Client: The target is a DUF3768 domain-containing protein from Alphaproteobacteria.

Target sequence: MNEQFQKLKTRDLNDRLRTSFEGGRVLFTQGIKAKGPDFLQAVVSAVQAFDVFNKDNDPHEEHDWGTFTLDGEVVNWKIDYYAVDLLHGSEASWDEAVTCRVLTIMLMDEA

Starting minibinder: GISLTYEEVMRENFSASVRKTVKEVKKEYKNVKINVSVEEDFVFVMAKLEDGRVLHYTFVEHDGEYHLISVWDFPYRRLYR

Here is the predicted structure of the unmutated complex.
Amino acid sequence: MNEQFQKLKTRDLNDRLRTSFEGGRVLFTQGIKAKGPDFLQAVVSAVQAFDVFNKDNDPHEEHDWGTFTLDGEVVNWKIDYYAVDLLHGSEASWDEAVTCRVLTIMLMDEA
Amino acid sequence: GISLTYEEVMRENFSASVRKTVKEVKKEYKNVKINVSVEEDFVFVMAKLEDGRVLHYTFVEHDGEYHLISVWDFPYRRLYR
């Protein structure tokens, strides 16, 4: 699999996890949860609909993180690629068999 | 999950590796605001810097110990190890 195909596969897997919550783990930080169930649902909808990728925030076209404002709160999401043992990063982010993909959704200001 | 402040992490004798990271961040950055979130087998250390950047450290629990497995510097990207 050439490097360009690997890159597109990684992006597709990231998009699938973000838009459908399938193909990996999804975690919300306590800052998000503490805002209550209505806010949580709005965050889920906004993360799944997120489409603001450009050369400034996504120069490698990986679709692996983003930020947006919702109800005056700055929300940040990211996707990490871990080896299946969770002790280090994945050697091959395009390969689901060796990668545990984790979407984490948080507030930018948790403190 | 639960959320912990810097003081709670240090007072509660929380994970040695997490405490070490939190101490190093406090030492390196003035007026940093630190929050630690425990979610399932992950611990997230979130450090809000004065310039608006956020450092995000992820630890995973394995055999009773926490291991640092990723660091991000927002609005930049993942800091590869």
């Amino acid at each position: 699999m050439n490097e360009q195909f690997q890159k597109l596969k990684t992006r597709d897997l990231n998009d699938r996890l973000r838009t459908s919550f399938e193909g990996g783990r999804v975690l919300f930080t306590q800052g998000i949860k503490a805002k209550g169930p209505d806010f949580l649902q709005a965050v889920v909808s906004a993360v799944q609909a997120f489409d603001v990728f450009n050369k400034d925030n996504d120069p490698h076209e990986e679709h692996d993180w983003g930020t947006f404002t919702l109800d005056g709160e700055v929300v940040n999401w990211k996707i990490d690629y871990y080896a299946v043992d969770l002790l280090h990063g994945s050697e091959a982010s395009w390969d689901e068999a060796v990668t545990c993909r984790v979407l984490t959704i948080m507030l930018m200001d948790e403190a | 999950g639960i959320s912990l402040t810097y003081e709670e992490v240090m007072r509660e004798n929380f994970s040695a590796s997490v405490r070490k990271t939190v101490k190093e961040v406090k030492k390196e950055y003035k007026n940093v605001k630190i929050n630690v979130s425990v979610e399932e087998d992950f611990v997230f250390v979130m450090a809000k810097l004065e310039d608006g950047r956020v450092l995000h450290y992820t630890f995973v629990e394995h055999d009773g110990e926490y291991h640092l497995i990723s660091v991000w510097d927002f609005p930049y990207r993942r800091l590869y190890r």

Consultant: Every structure and binding outcome here comes from prediction rather than measurement.

Client: Binder Lys33 grazes target Ala111, and binder Lys48 grazes target Met108 and Asp109. Does K33R/K48A make a better or a worse binder?

Consultant: A better one, by prediction, so it becomes the baseline. Arg33 forms a salt bridge with target Asp109 and rests against Ala111, while Ala48 only brushes Asp109. The bridge probably helps, though this round cannot separate the mutations.

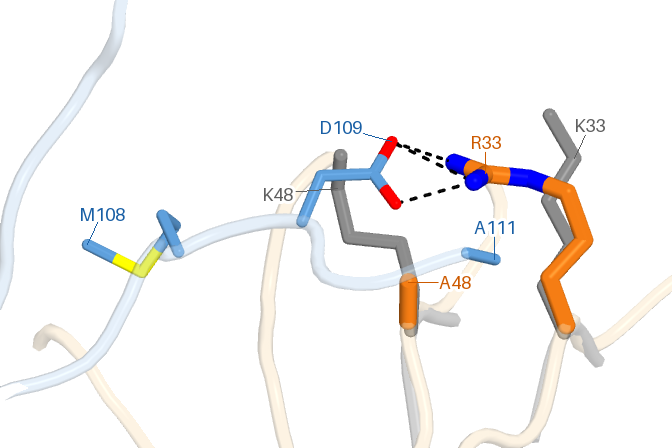
K33R/K48A beside target Met108, Asp109 and Ala111, with old side chains gray, new ones orange and target residues blue. Each close-up shows one of several predicted models, with close polar atoms joined by dashes; the text counts only contacts that most of the models share.

Client: R33Y replaces the arginine paired with target Asp109. Keep or toss?

Consultant: Toss; predicted binding worsens. Tyr33 still meets target Ala111 but loses the salt bridge, suggesting that charge matters here.

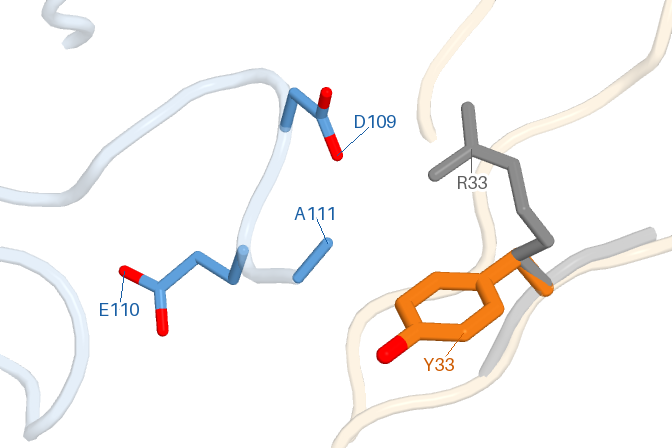
R33Y near target Asp109, Glu110 and Ala111.

Client: Binder Glu40 pairs with target Arg25 and touches Leu27; binder Phe42 contacts both, plus Tyr82 and Leu86. What consequence does E40M/F42L have?

Consultant: Modelled binding becomes weaker. Met40 hardly reaches the target, and Leu42 touches only target Leu27 and Val102. Lost charge, lost aromatic packing or both may be responsible.

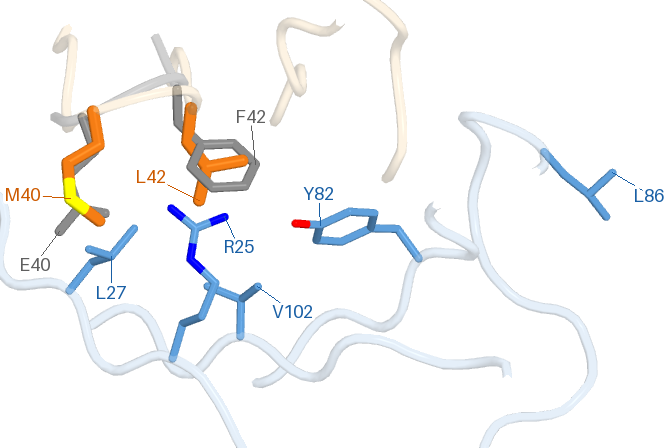
E40M/F42L among target Arg25, Leu27, Tyr82 and Val102.

Client: With R33V, at the arginine contacting target Asp109 and Ala111, does the binder become less sticky?

Consultant: Yes, less sticky in the prediction. Val33 makes no lasting contact, again suggesting that this position needs a long, positive side chain.

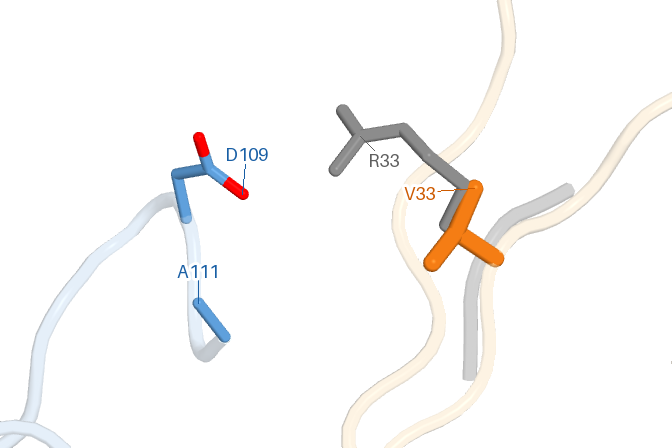
R33V beside target Asp109 and Ala111.

Client: Binder Glu39 lies against target Phe28 and Thr29, hydrogen-bonds to the Gln30 backbone and pairs with target Lys33. Would E39Q be worth keeping?

Consultant: No, predicted binding declines sharply. Gln39 retains the packing, but the backbone bond disappears and the salt bridge becomes a hydrogen bond. As the shapes are similar, the negative charge seems important.

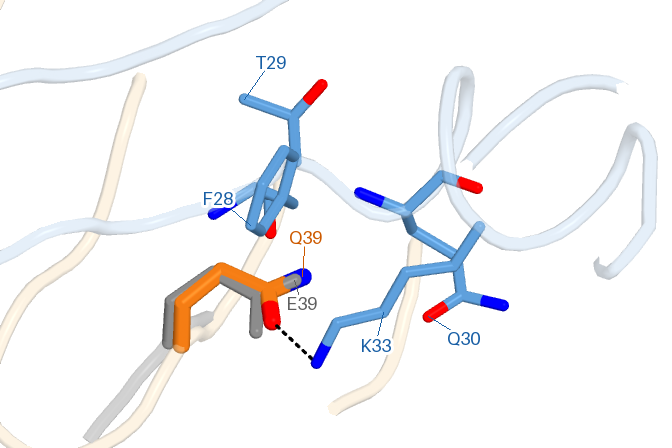
E39Q with target Phe28, Thr29, Gln30 and Lys33.

Client: Binder Met46 touches target Thr29 and Glu110, while binder Ala48 skims target Asp109. Suppose M46Y/A48I were present: would the binder be poorer?

Consultant: Yes, it is predicted to be far poorer. Tyr46 meets target Met106 and Glu110, and Ile48 meets Asp109, but binder Ser37 loses its bond to target Gln30. The added bulk may disturb the neighboring strand's fit.

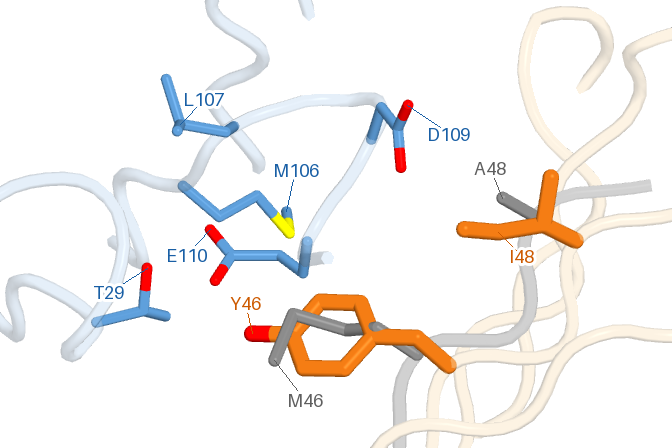
M46Y/A48I near target Thr29, Met106, Asp109 and Glu110.

Client: Binder Ser37 hydrogen-bonds to the backbone of target Gln30. Could you assess whether S37N makes the binder better or worse?

Consultant: Better, as modelled, and it joins the baseline. Asn37 keeps that bond and also nestles against target Thr29 and Gln30, so the larger polar group probably fills the space better.

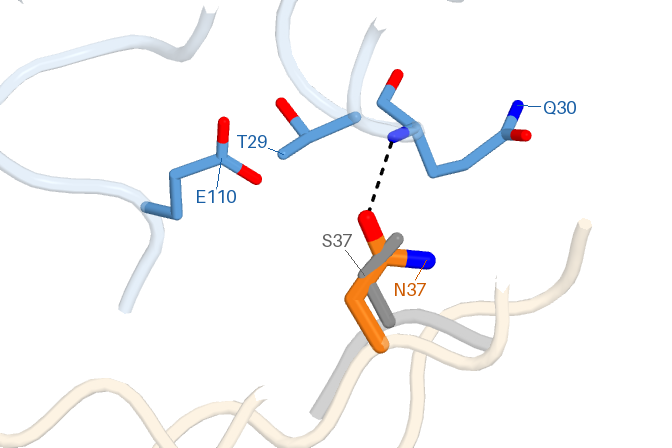
S37N beside target Thr29, Gln30 and Glu110.

Client: E40M alone replaces the glutamate contacting target Arg25 and Leu27. Keep or toss?

Consultant: Toss; computed binding worsens. Met40 merely brushes both, and the missing salt bridge is the likely cost.

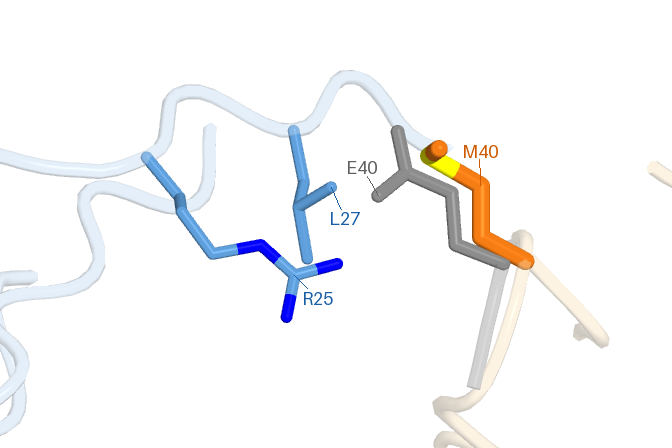
E40M with target Arg25 and Leu27.

Client: Binder Glu39 engages target Thr29, Gln30 and Lys33; binder His62 touches target Leu87. What does E39R/H62F do to binding?

Consultant: It is expected to become much weaker. No reliable bound arrangement emerges, so the new contacts are unknown. Arg39 might repel target Lys33, but H62F could also contribute.

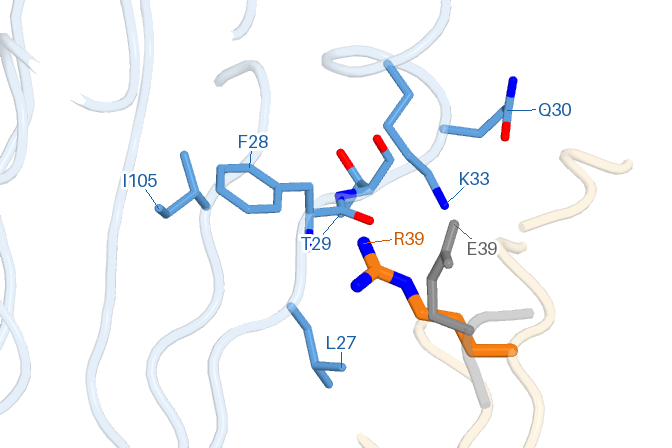
E39R, laid onto the earlier design's pose, near target Thr29, Gln30 and Lys33.

Client: Binder Asn37 contacts target Thr29 and Gln30, and binder Ile69 contacts target Tyr82 and Leu87. Is the N37S/I69T variant less sticky?

Consultant: Yes, far less, by prediction. Ser37 retains only its backbone bond, while Thr69 hydrogen-bonds to target Tyr82 and leaves Leu87. Undoing the earlier gain probably hurts, and a smaller, polar residue at 69 may compound it.

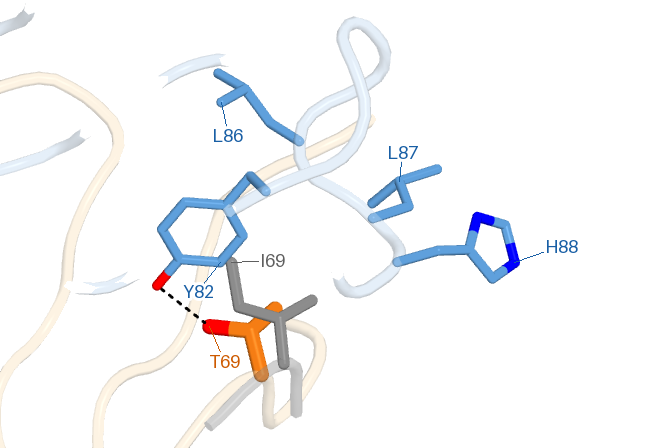
I69T among target Tyr82, Leu86, Leu87 and His88.

Client: Binder Phe42 sits against target Arg25, Leu27 and Tyr82; binder Arg77 has no stable partner. Would F42W/R77K be worth adopting?

Consultant: No, modelled binding declines. Trp42 adds target Leu86 and Val102, and Lys77 pairs with target Asp58 and Asp64. Yet binder Glu40 loses its bridge to target Arg25, perhaps crowded by the larger ring.

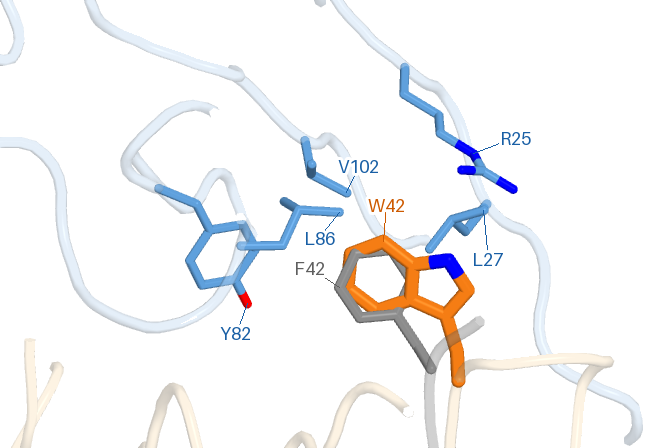
F42W with target Arg25, Leu27, Tyr82, Leu86 and Val102.

Client: Binder Arg78 pairs with target Asp64 and Asp80 and bonds to the Ile79 backbone. Would R78N make a poorer binder?

Consultant: No, it is predicted to be about as good, and the baseline stays. Asn78 hydrogen-bonds to target Asp80, while binder Arg81 takes over the Asp64 bridge, possibly compensating.

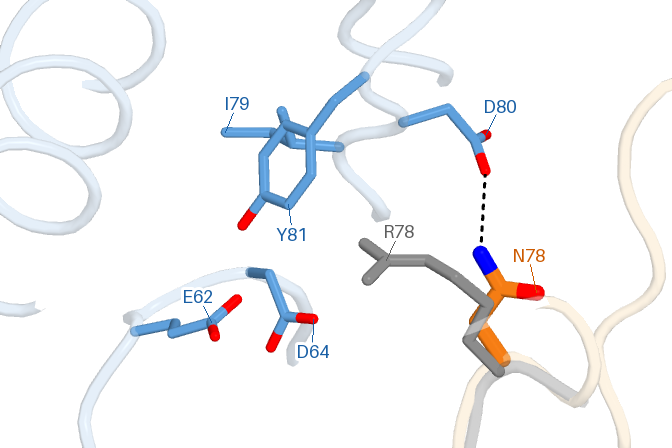
R78N near target Asp64, Ile79 and Asp80.

Client: F42V/I69T alters the phenylalanine against target Arg25, Leu27 and Tyr82, and the isoleucine against Tyr82 and Leu87. Better or worse?

Consultant: Much worse in the prediction. Val42 reaches only target Leu27, and Thr69 touches target Tyr82 and His88. Shrinking both probably leaves this hydrophobic patch poorly covered.

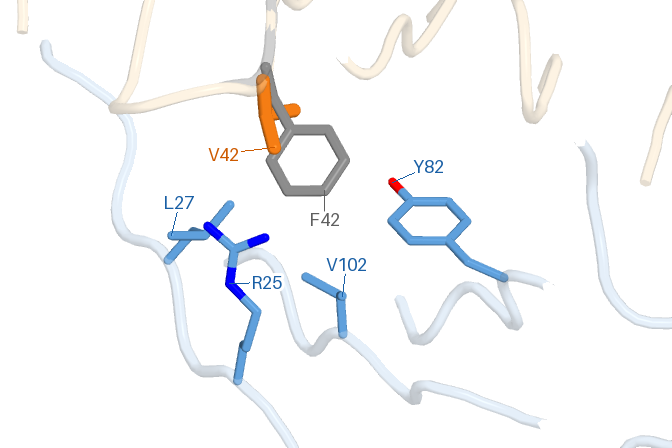
F42V beside target Arg25, Leu27, Tyr82 and Val102.

Client: Binder His62 rests on target Leu87, and binder Pro75, in a loop, grazes target Trp65. H62F/P75A: keep or toss?

Consultant: Toss; predicted binding worsens greatly. The binder cannot be placed with confidence, so contacts offer no explanation, and neither mutation can be singled out.

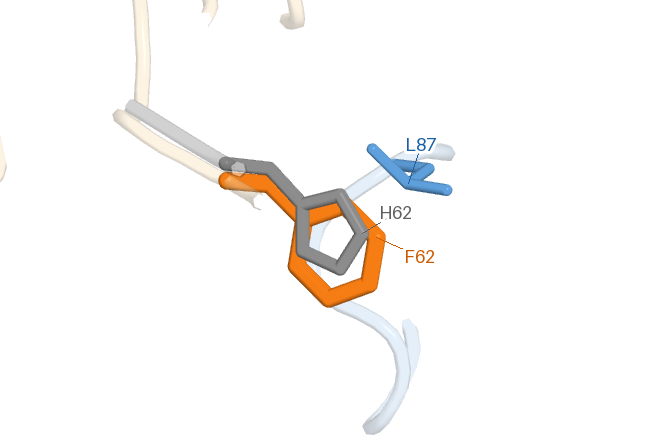
H62F with target Leu87.

Client: What consequence does E40P have, at the loop glutamate contacting target Arg25 and Leu27?

Consultant: Computed binding becomes far weaker. Pro40 holds no contact, and its neighbor Glu39 loses target Thr29 and Gln30. Proline may distort the loop as well as remove the charge, which would explain why it costs more than methionine.

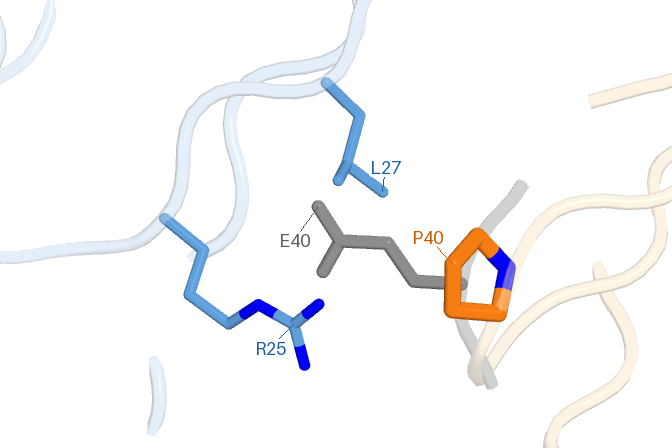
E40P near target Arg25 and Leu27.

Client: Binder Phe42 covers target Arg25, Leu27 and Tyr82, and binder Ser70 hydrogen-bonds to that tyrosine. Does F42L/S70G reduce stickiness?

Consultant: Yes, it is expected to. Leu42 touches only target Leu27 and Val102, and Gly70 barely reaches target Asp80. Losing the ring is again a plausible cause, though glycine could also loosen its strand.

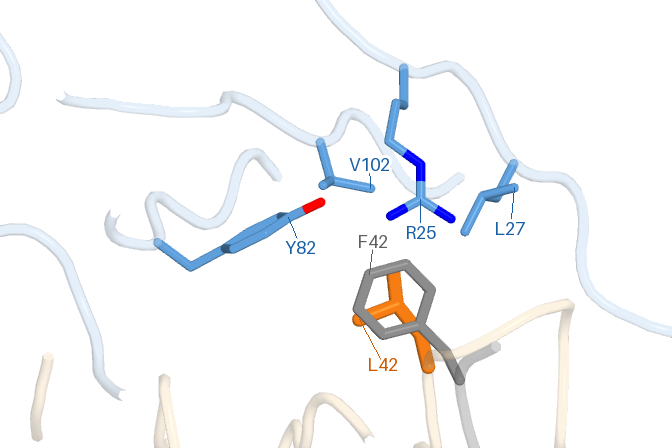
F42L among target Arg25, Leu27, Tyr82 and Val102.

Client: Binder Arg77 lacks a persistent target contact. Would R77Y be worth keeping?

Consultant: Not especially; predicted binding barely changes, so Arg77 stays. Tyrosine finds no steady partner either, which probably explains it.

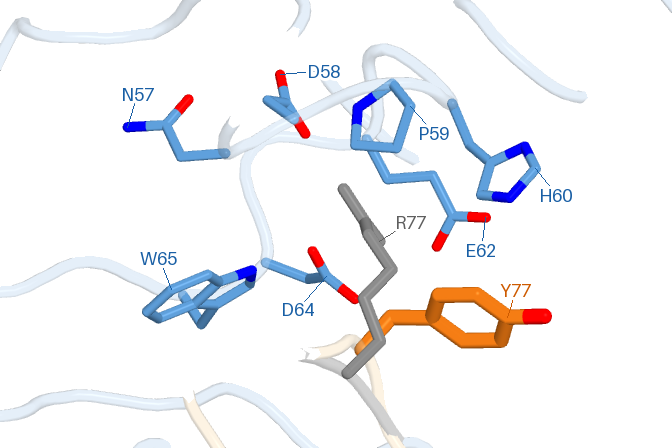
R77Y near target Asp58, His60 and Asp64.

Client: Binder Val60 touches target Leu86, while binder Tyr76 sits in a loop without lasting target contact. Suppose V60I/Y76G were present: a poorer binder?

Consultant: No, a better one, as modelled, and it becomes the baseline. Ile60 spans target Tyr82 and Leu86, and Gly76 brushes target Trp65. Fuller hydrophobic packing or a freer loop could be responsible.

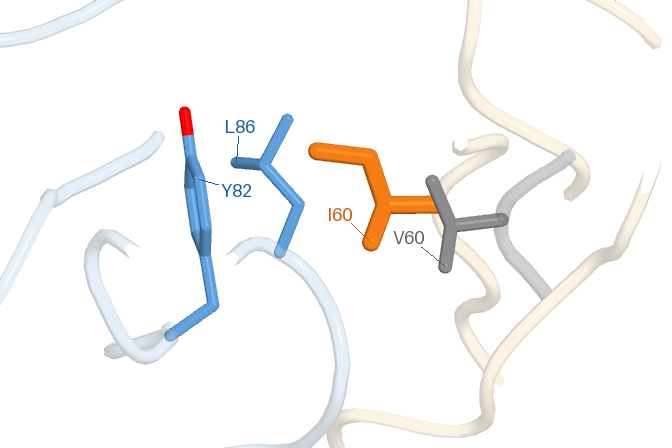
V60I beside target Tyr82 and Leu86.

Client: Binder Phe74 lies against target Trp65, Asn76 and Lys78. Does F74M make the binder better or worse?

Consultant: Neither; predicted binding stays comparable, and Phe74 remains. Met74 retains only target Asn76, but binder Pro75 gains target Met108, perhaps offsetting the loss.

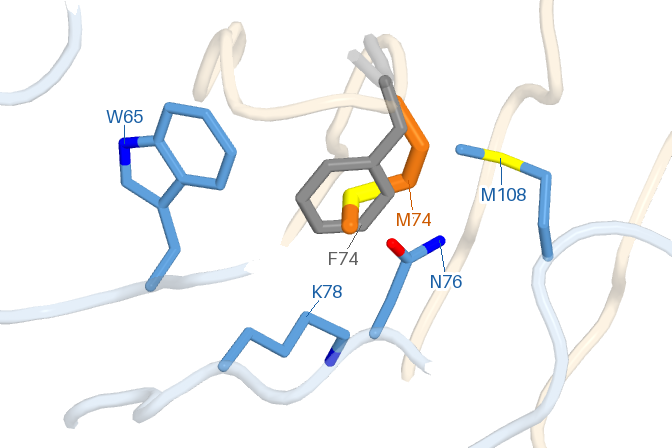
F74M with target Trp65, Asn76, Lys78 and Met108.

Client: Which design is best overall?

Consultant: The one carrying K33R/S37N/K48A/V60I/Y76G. It is predicted to bind far better than the start, with a confidently modelled interface.

Final sequence: GISLTYEEVMRENFSASVRKTVKEVKKEYKNVRINVNVEEDFVFVMAALEDGRVLHYTFIEHDGEYHLISVWDFPGRRLYR

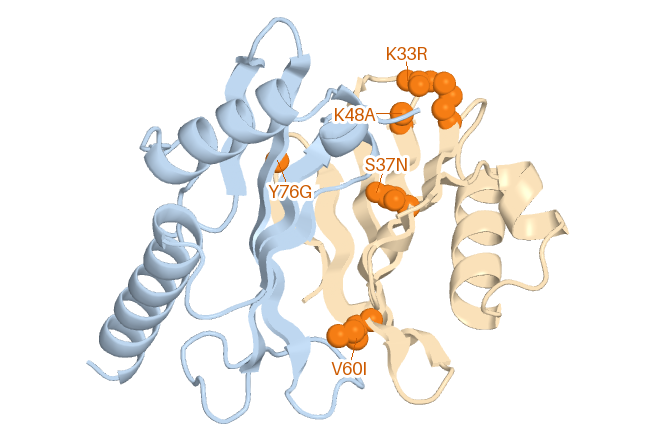
The final complex, with the target pale blue, the binder pale orange and side chains that differ from the start as orange spheres.

Client: What does this target want from a binder?

Consultant: The predictions favor a sheet that combines matched charges with hydrophobic packing. Binder Arg33, Glu39 and Glu40 pair with target Asp109, Lys33 and Arg25, respectively, while binder Asn37 and Glu39 hydrogen-bond to the target's Gln30 backbone.

Against target Leu27, Tyr82 and Leu86, they favor phenylalanine at binder position 42 and isoleucines at 60 and 69, though that evidence comes from paired mutations. Binder Phe44, His56 and Trp72 also line the interface but are untested, while positions 74, 77 and 78 tolerate the single substitutions tried.

The predictions argue against removing those three charges or putting proline at 40. Less certainly, they disfavor resizing Phe42, threonine at 69, phenylalanine at 62, and added bulk at 46 and 48 together.